# Editing a nanobody against a PTS EIIA domain

The nanobody covers a largely helical surface of a PTS EIIA type-4 domain-containing protein from Lactobacillales, where hydrophobic side chains lie beside an acidic residue and a short loop. No design here has been made or assayed, so all structures and outcomes are computed predictions.

Target: MNKYLIATHGELAKGIKSTIELFAGQEQPISYISAYTDGTKDLDEELNGFFDGLNDEDSAVIFTDLYGGSVNQKVSVMAAGRKNIFIITGFNLPVILETVLGQAKITQDFIESVIKKGKDNLKQVQLQSDIDENEQDFFE

Starting nanobody: QVQLVESGGGLVQPRGSLRLSCAASGFTGFPISTSWYRQAPGKEREMVSTIGMLLGSTNYSDSVKGRFTISRDNAKNTVYLHMNSLKPEDTAVYYCNAVVPGEHPWGQGTQVTVSS

A model of the two together, with the target as the first chain:
């Protein structure tokens, strides 16, 4: 089975949950951790809850917000030595949506593909300010 | 409602090539993925290939890697399966399936027959 975790500093994971639920409803196999937002919640306990829920046949993708940040470091330590766990850090929304809502098998090749495509999707939007460019074609 | 129509199937000799098309009709405001499945006589339906509609990421079953290529043309609302180096084992009905918010439509299927 595919399992997913989105773990972030602050409320970003909750915001992403809202976006995913808008597109796909509430019954997705996705866990969300918004670290450091509630002084009574322990990040280590929440992460252990996710990892303890993984079976040997599961494939897992874990998204962290900041490479080298405390969430990424804890996730990386807990995932070390485990098979079929992939960590994507510094994500954008299309990478998350295509990974968690698509039906692709989670493999190393898929992870490399979605990251490469996600980098290409982060781009400056080119704007056109006027339709007069079409009239210039008339004068040639 | 999104509807999917497959085309491009037929009879082909071994090592031949075919291109299947999966055309979507109706409004598809936010498609997530499109997949090809196949079902050979007496076998269960199996995934062949998937393409993500947001980024274009691709996935292939081991049995078709290196021989089949999935692609998309968003202007035509169409996904293609380019099948090369066809084998008798590829004989099946090929179905497309899409993931869109609230539904997972299937096409009617198109027959591919690779002669022995």
């Amino acid at each position: 089975m595919n399992k997913y975790l989105i773990a972030t500093h602050g409320e970003l994971a909750k915001g992403i949950k809202s976006t995913i639920e808008l597109f796909a409803g509430q019954e997705q196999p996705i866990s969300y951790i918004s670290a450091y937002t509630d002084g009574t919640k322990d990040l280590d306990e929440e992460l252990n809850g996710f990892f303890d829920g993984l079976n040997d046949e599961d494939s897992a993708v874990i998204f962290t917000d900041l490479y080298g940040g405390s969430v990424n470091q804890k996730v990386s330590v807990m995932a070390a030595g485990r098979k079929n766990i992939f960590i994507i850090t510094g994500f954008n929304l299309p990478v998350i949506l295509e990974t968690v809502l698509g039906q692709a098998k989670i493999t190393q090749d898929f992870i490399e593909s979605v990251i490469k495509k996600g980098k290409d999707n982060l781009k400056q939007v080119q704007l056109q300010s006027d339709i007069d460019e079409n009239e210039q074609d008339f004068f040639e | 409602q999104v509807q999917l129509v497959e085309s491009g199937g037929g009879l082909v000799q071994p090592r031949g090539s075919l291109r299947l098309s999966c055309a979507a009709s109706g409004f598809t405001g936010f498609p997530i993925s499109t997949s090809w499945y196949r079902q050979a006589p007496g076998k269960e339906r199996e995934m062949v290939s998937t393409i993500g509609m947001l980024l274009g990421s691709t996935n292939y079953s081991d049995s078709v890697k290196g021989r089949f290529t999935i692609s998309r043309d968003n202007a035509k609302n169409t996904v293609y399966l380019h099948m090369n180096s066809l084998k008798p084992e590829d004989t099946a009905v090929y179905y497309c399936n899409a993931v869109v918010p609230g539904e997972h439509p299937w096409g009617q299927g198109t027959q591919v027959t690779v002669s022995s």

Residues are numbered sequentially along each chain, without an antibody numbering scheme. The binder's CDR2 loop lies over target Glu98, while CDR1 and CDR3 reach target Phe23. Each candidate adds its edits to the best design so far and is compared with it.

## CDR2 and the surface around Glu98

The first candidate changes binder glycine 52 to threonine and asparagine 97 to histidine. The original residues only graze target Glu98 and Gln103, respectively. It is predicted to bind far more weakly, and no reliable binding pose emerges. Threonine may crowd a spot suited to glycine, but histidine could also be responsible.

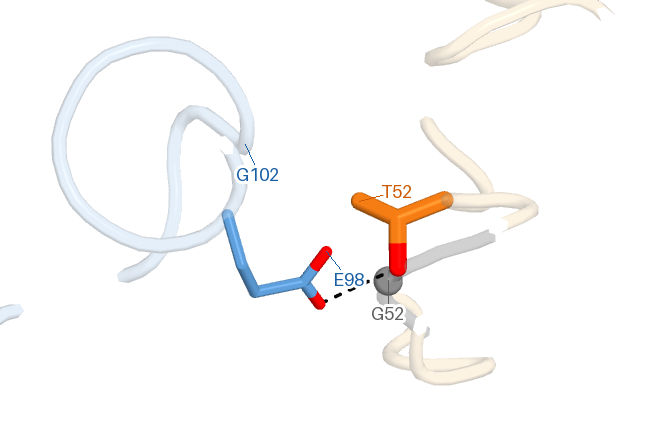
Binder glycine 52 to threonine near target Glu98 and Gly102, with the old side chain gray, the new one orange and target residues blue. Throughout, dashed lines are the polar contacts of just the one model drawn; a bond that most other predictions lack is treated as absent in the text.

The next changes glycine 52 to tyrosine and asparagine 59 to aspartate. Binder Asn59 rests against target Ala104 and Lys105, hydrogen bonding to the lysine's backbone. The predicted effect is negative. Tyr52 reaches target Glu98, Leu101 and Gly102, but the binder shifts, Asp59 loses the bond to Lys105, and binder Leu54 loses its backbone bond to Glu98. Accommodating the ring may cost more than its contacts return.

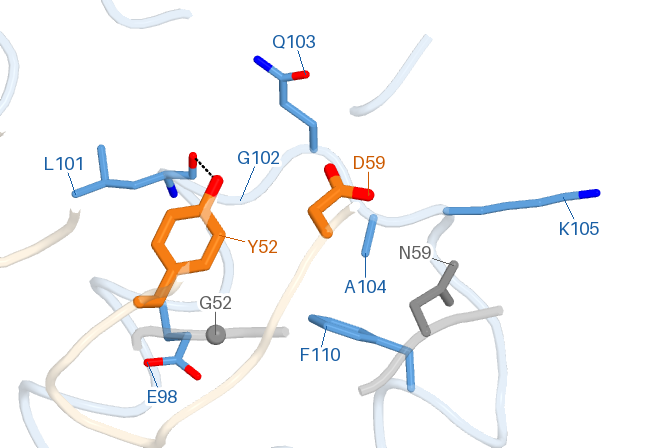
Binder glycine 52 to tyrosine and asparagine 59 to aspartate, with target Glu98, Leu101, Gly102, Ala104 and Lys105.

Phenylalanine 30 to tryptophan comes with serine 57 to aspartate. Binder Phe30 touches target Phe23, while Ser57 hydrogen bonds to target Glu98 through backbone and side chain and contacts Phe110, Ser113 and Val114. Predicted binding is much weaker, with no dependable pose. Aspartate could repel Glu98, though the larger ring may contribute.

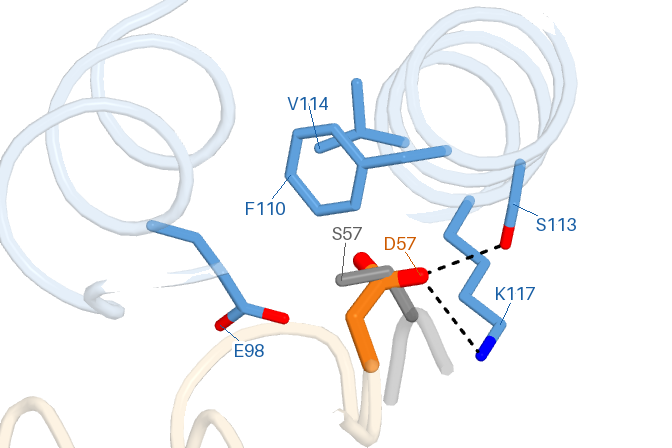
Binder serine 57 to aspartate, with target Glu98, Phe110, Ser113 and Val114.

Another candidate pairs serine 57 to arginine with serine 33 to glycine, at a binder position touching target Gly102. The predicted effect is strongly negative, and the model finds no convincing placement. Arginine complements Glu98 in charge but may be too long for this site, and glycine may loosen CDR1.

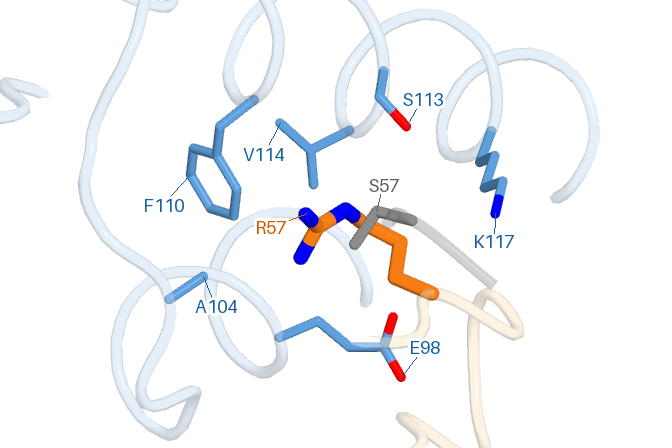
Binder serine 57 to arginine, with target Glu98, Phe110, Val114 and Lys117.

Next, serine 57 to threonine accompanies glycine 102 to arginine, at a binder CDR3 position with no steady contact. This candidate is predicted to bind more tightly and becomes the best design so far. Thr57 keeps both bonds to target Glu98, and binder Met53 adds a backbone bond to it, although binder Asn59 leaves target Lys105. Arg102 lies against target Leu22, forming a backbone-to-backbone hydrogen bond. The gain may come from the reinforced CDR2, the new CDR3 contact or both.

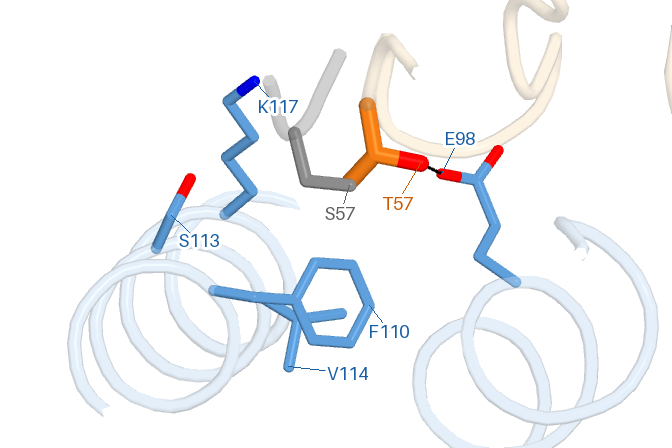
Binder serine 57 to threonine, with target Glu98, Phe110 and Val114.

## The hydrophobic patch around Leu101 and Phe23

Serine 33 to isoleucine is tried with valine 100 to leucine. Binder Ser33 now has no steady contact, and Val100 just brushes target Phe23. The predicted effect is positive, and both edits are carried forward. Ile33 meets target Leu101, binder Thr50 gains a bond to the backbone of target Gly102, and Leu100 remains peripheral. Covering Leu101 with a hydrophobic side chain is a plausible reason, though neither edit is isolated.

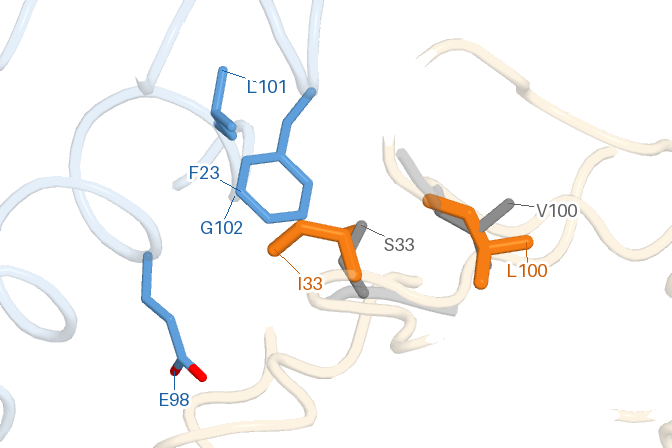
Binder serine 33 to isoleucine and valine 100 to leucine, with target Phe23, Glu98, Leu101 and Gly102.

Isoleucine 33 to methionine and valine 99 to isoleucine alter the binder residues lying on target Leu101 and Phe23, respectively. Predicted binding is about the same, so neither is kept. Both contacts persist and Met33 also touches target Glu98, but binder Thr50 loses its hydrogen bond. Small gains and losses may cancel.

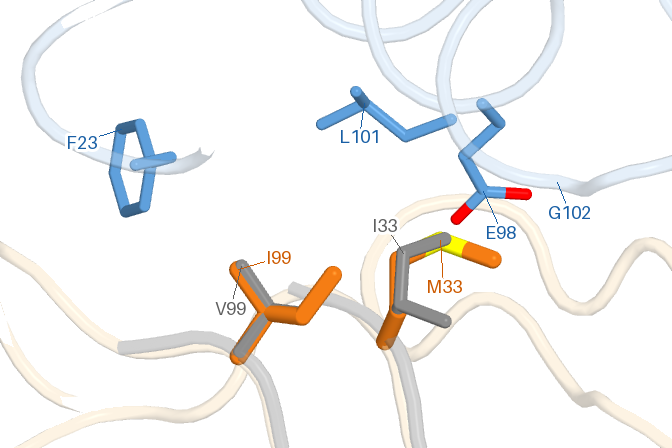
Binder isoleucine 33 to methionine and valine 99 to isoleucine, with target Phe23, Glu98 and Leu101.

The following candidate combines isoleucine 33 to threonine, again over target Leu101, with glycine 56 to leucine. Binder Gly56 bonds through its backbone to target Lys117. The pair is predicted to bind more weakly. Both contacts survive and new ones form with target Gln103, but the Thr50 bond goes. Threonine offers Leu101 less hydrophobic surface, and leucine may strain the CDR2 turn.

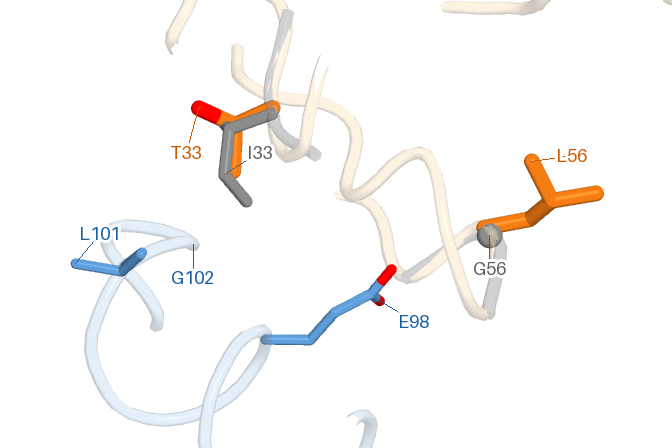
Binder isoleucine 33 to threonine and glycine 56 to leucine, with target Glu98, Leu101 and Gly102.

## The CDR2 tip and its flank

Leucine 54 to aspartate is paired with asparagine 59 to leucine. Binder Leu54 covers target Pro94, Leu97 and Glu98, while Asn59 now bonds to the backbone of target Gly102 and touches Ala104. The predicted effect is large and negative. Asp54 loses the Leu97 contact, Leu59 reaches target Phe110 but gives up the hydrogen bond, and binder Thr50 and Met53 lose theirs too. A negative charge probably suits this hydrophobic spot beside Glu98 poorly.

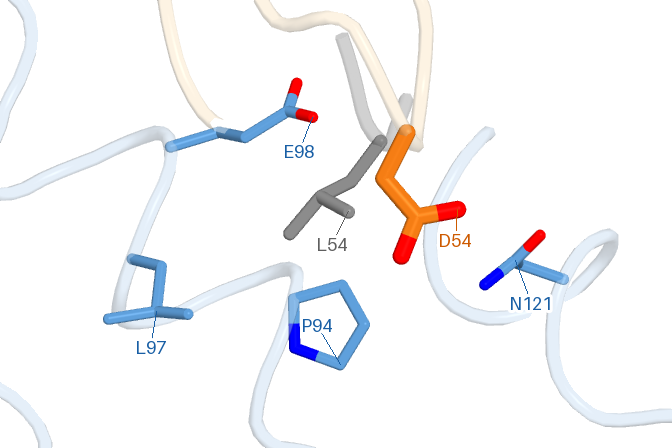
Binder leucine 54 to aspartate, with target Pro94, Leu97, Glu98 and Asn121.

## The rim around Phe23

Phenylalanine 30 to leucine and leucine 100 to tyrosine change two binder residues that by now only skim target Phe23. The predicted effect is neutral, and the edits are dropped. Leu30 has no steady contact and Tyr100 stays marginal, suggesting that neither position contributes much.

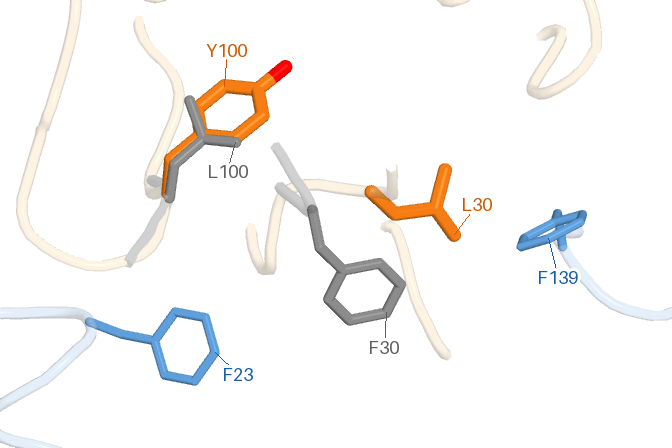
Binder leucine 100 to tyrosine and phenylalanine 30 to leucine, with target Phe23 and Phe139.

Proline 31 to isoleucine is combined with valine 99 to isoleucine. Binder Pro31 has no steady contact, whereas Val99 lies on target Phe23. Tighter binding is predicted, making this the best design so far. Ile31 also stays off the target, Ile99 keeps Phe23, and binder Met47 gains contact with target Gln103. These contacts do not clearly explain the gain. Since Ile99 appeared earlier in a neutral pair, removing proline may help CDR1 settle, but this remains an inference.

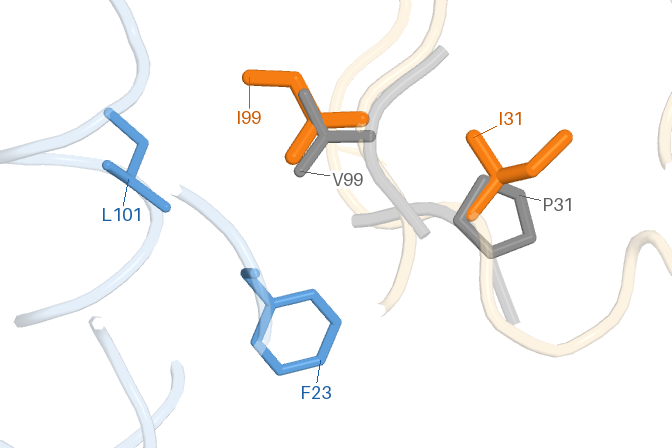
Binder valine 99 to isoleucine and proline 31 to isoleucine, with target Phe23 and Leu101.

Next come phenylalanine 30 to isoleucine, at the fringe of target Phe23, and threonine 34 to methionine, at a binder position without steady contact. Predicted binding hardly changes, and neither is retained. Ile30 sits more fully against Phe23, apparently to little benefit, while Met34 stays away from the target.

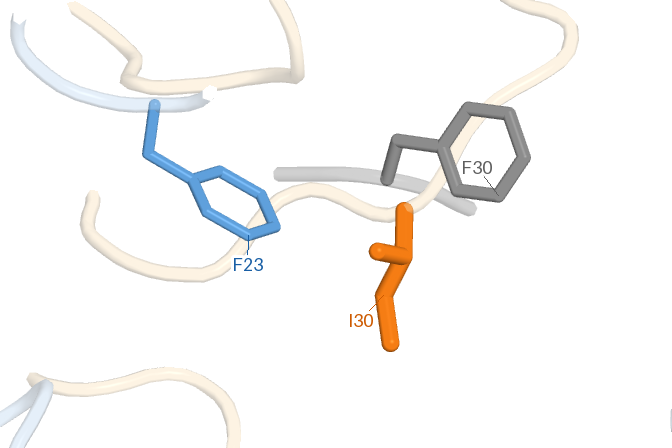
Binder phenylalanine 30 to isoleucine, with target Phe23.

Phenylalanine 30 to isoleucine returns alongside isoleucine 32 to valine. Binder Ile32 spans target Phe23 and Leu97. The candidate is predicted to bind about as well and is set aside. Ile30 engages Phe23 while the shorter Val32 loses Leu97, perhaps an even trade.

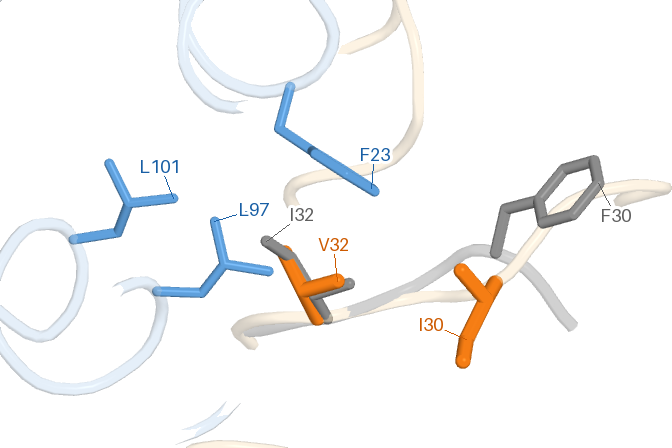
Binder isoleucine 32 to valine and phenylalanine 30 to isoleucine, with target Phe23, Leu97 and Leu101.

## Hydrogen bonds to Glu98 and Phe23

Methionine 53 to leucine accompanies histidine 104 to asparagine. Binder Met53 bonds through its backbone to target Glu98, while His104 bonds to the backbone of target Phe23 and touches Ala24. No clear change is predicted, so the best design so far stands. The Ala24 contact goes but both hydrogen bonds remain, which may explain the tolerance.

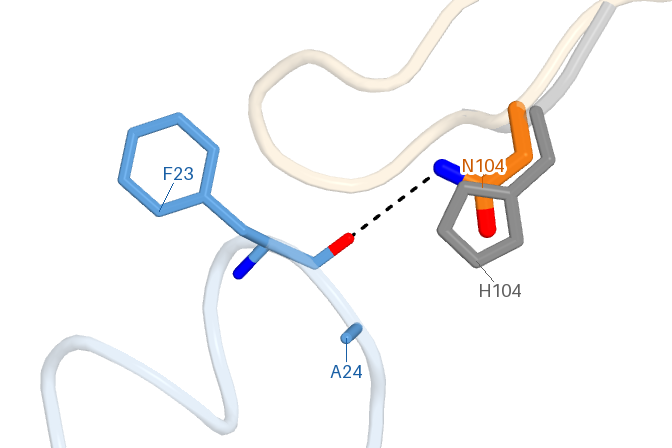
Binder histidine 104 to asparagine, with target Phe23 and Ala24.

Methionine 53 to leucine is then paired with phenylalanine 30 to isoleucine, at the same Glu98 and Phe23 sites on the target. The predicted effect is negligible, and neither is adopted. Ile30 again rests on Phe23 and Leu53 keeps its bond, as expected for an interaction made by the backbone.

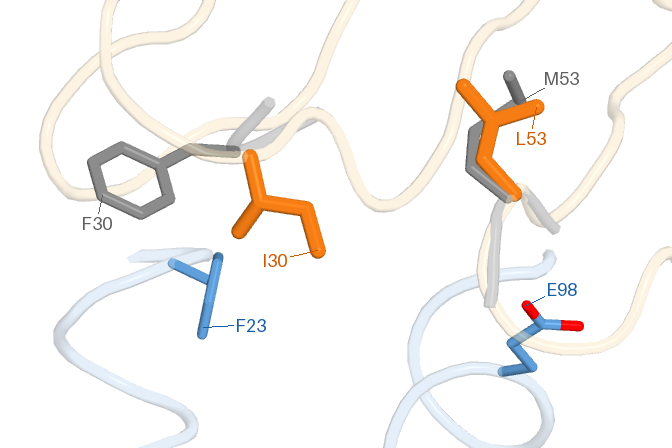
Binder methionine 53 to leucine and phenylalanine 30 to isoleucine, with target Phe23 and Glu98.

Glycine 52 to aspartate comes with threonine 57 to valine. Binder Gly52 grazes target Glu98, while Thr57 bonds to it and touches target Val114. This candidate is predicted to bind far more weakly. Asp52 brings a like charge beside Glu98, valine lacks threonine's hydroxyl, and binder positions 53, 54 and 57 all lose their bonds to the glutamate. Repulsion and the missing hydroxyl may both disrupt the network.

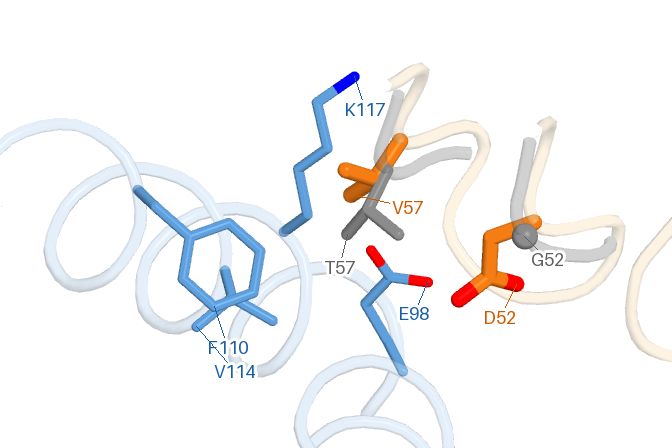
Binder threonine 57 to valine and glycine 52 to aspartate, with target Glu98, Phe110, Val114 and Lys117.

Phenylalanine 30 to methionine and glycine 52 to arginine replace binder residues lightly touching target Phe23 and Glu98, respectively. The predicted effect is strongly negative. Met30 remains marginal. Arg52 bonds to the backbones of target Glu98 and Leu101, but binder Ile32 loses target Leu97 and Thr50 loses its hydrogen bond. Every replacement of Gly52 has come in a candidate with weaker predicted binding, suggesting a shortage of room whatever the charge, although none is tested alone.

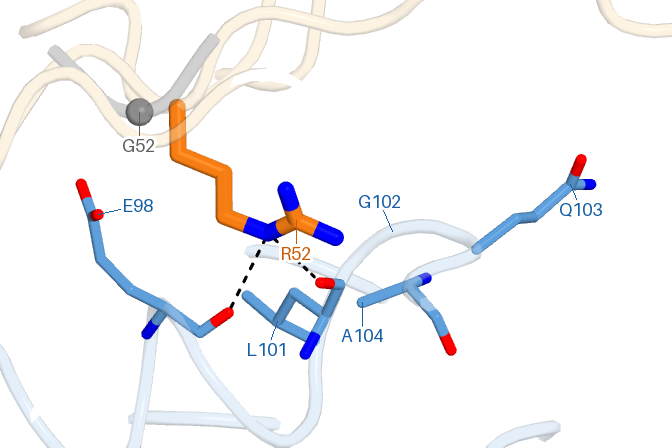
Binder glycine 52 to arginine, with target Glu98, Leu101, Gly102, Gln103 and Ala104.

## What this target wants from a binder

The best design overall carries Ile31, Ile33, Thr57, Ile99, Leu100 and Arg102. It is predicted to bind far more tightly than the starting nanobody, with a confidently modelled interface.

Final nanobody: QVQLVESGGGLVQPRGSLRLSCAASGFTGFIIITSWYRQAPGKEREMVSTIGMLLGTTNYSDSVKGRFTISRDNAKNTVYLHMNSLKPEDTAVYYCNAILPREHPWGQGTQVTVSS

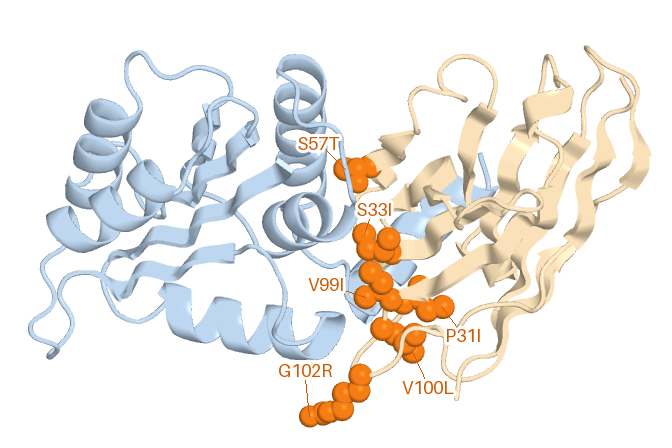
The final complex, with the target pale blue, the binder pale orange and side chains that differ from the start as orange spheres.

The predictions favor a CDR2 that surrounds target Glu98 with hydrogen bonds from the backbones of binder residues 53, 54, 55 and 57, plus a small hydroxyl-bearing side chain at 57. Binder Leu54 and Leu55 cover the neighboring hydrophobic surface, including target Pro94, Val95 and Leu97. Polar Thr50 and Asn59 bond to the backbone of target Gly102.

They also favor hydrophobic side chains at binder 32, 33 and 99, over target Leu97, Leu101 and Phe23, with binder Arg102 and His104 bonding to the target backbone at Leu22 and Phe23. Binder positions 30, 53 and 100 appear to tolerate some variety.

Judging from these paired edits, the changes to avoid are replacing binder Gly52 or Gly56, putting acidic residues at 52, 54 or 57 beside target Glu98, and giving position 57 a long side chain or one without a hydroxyl.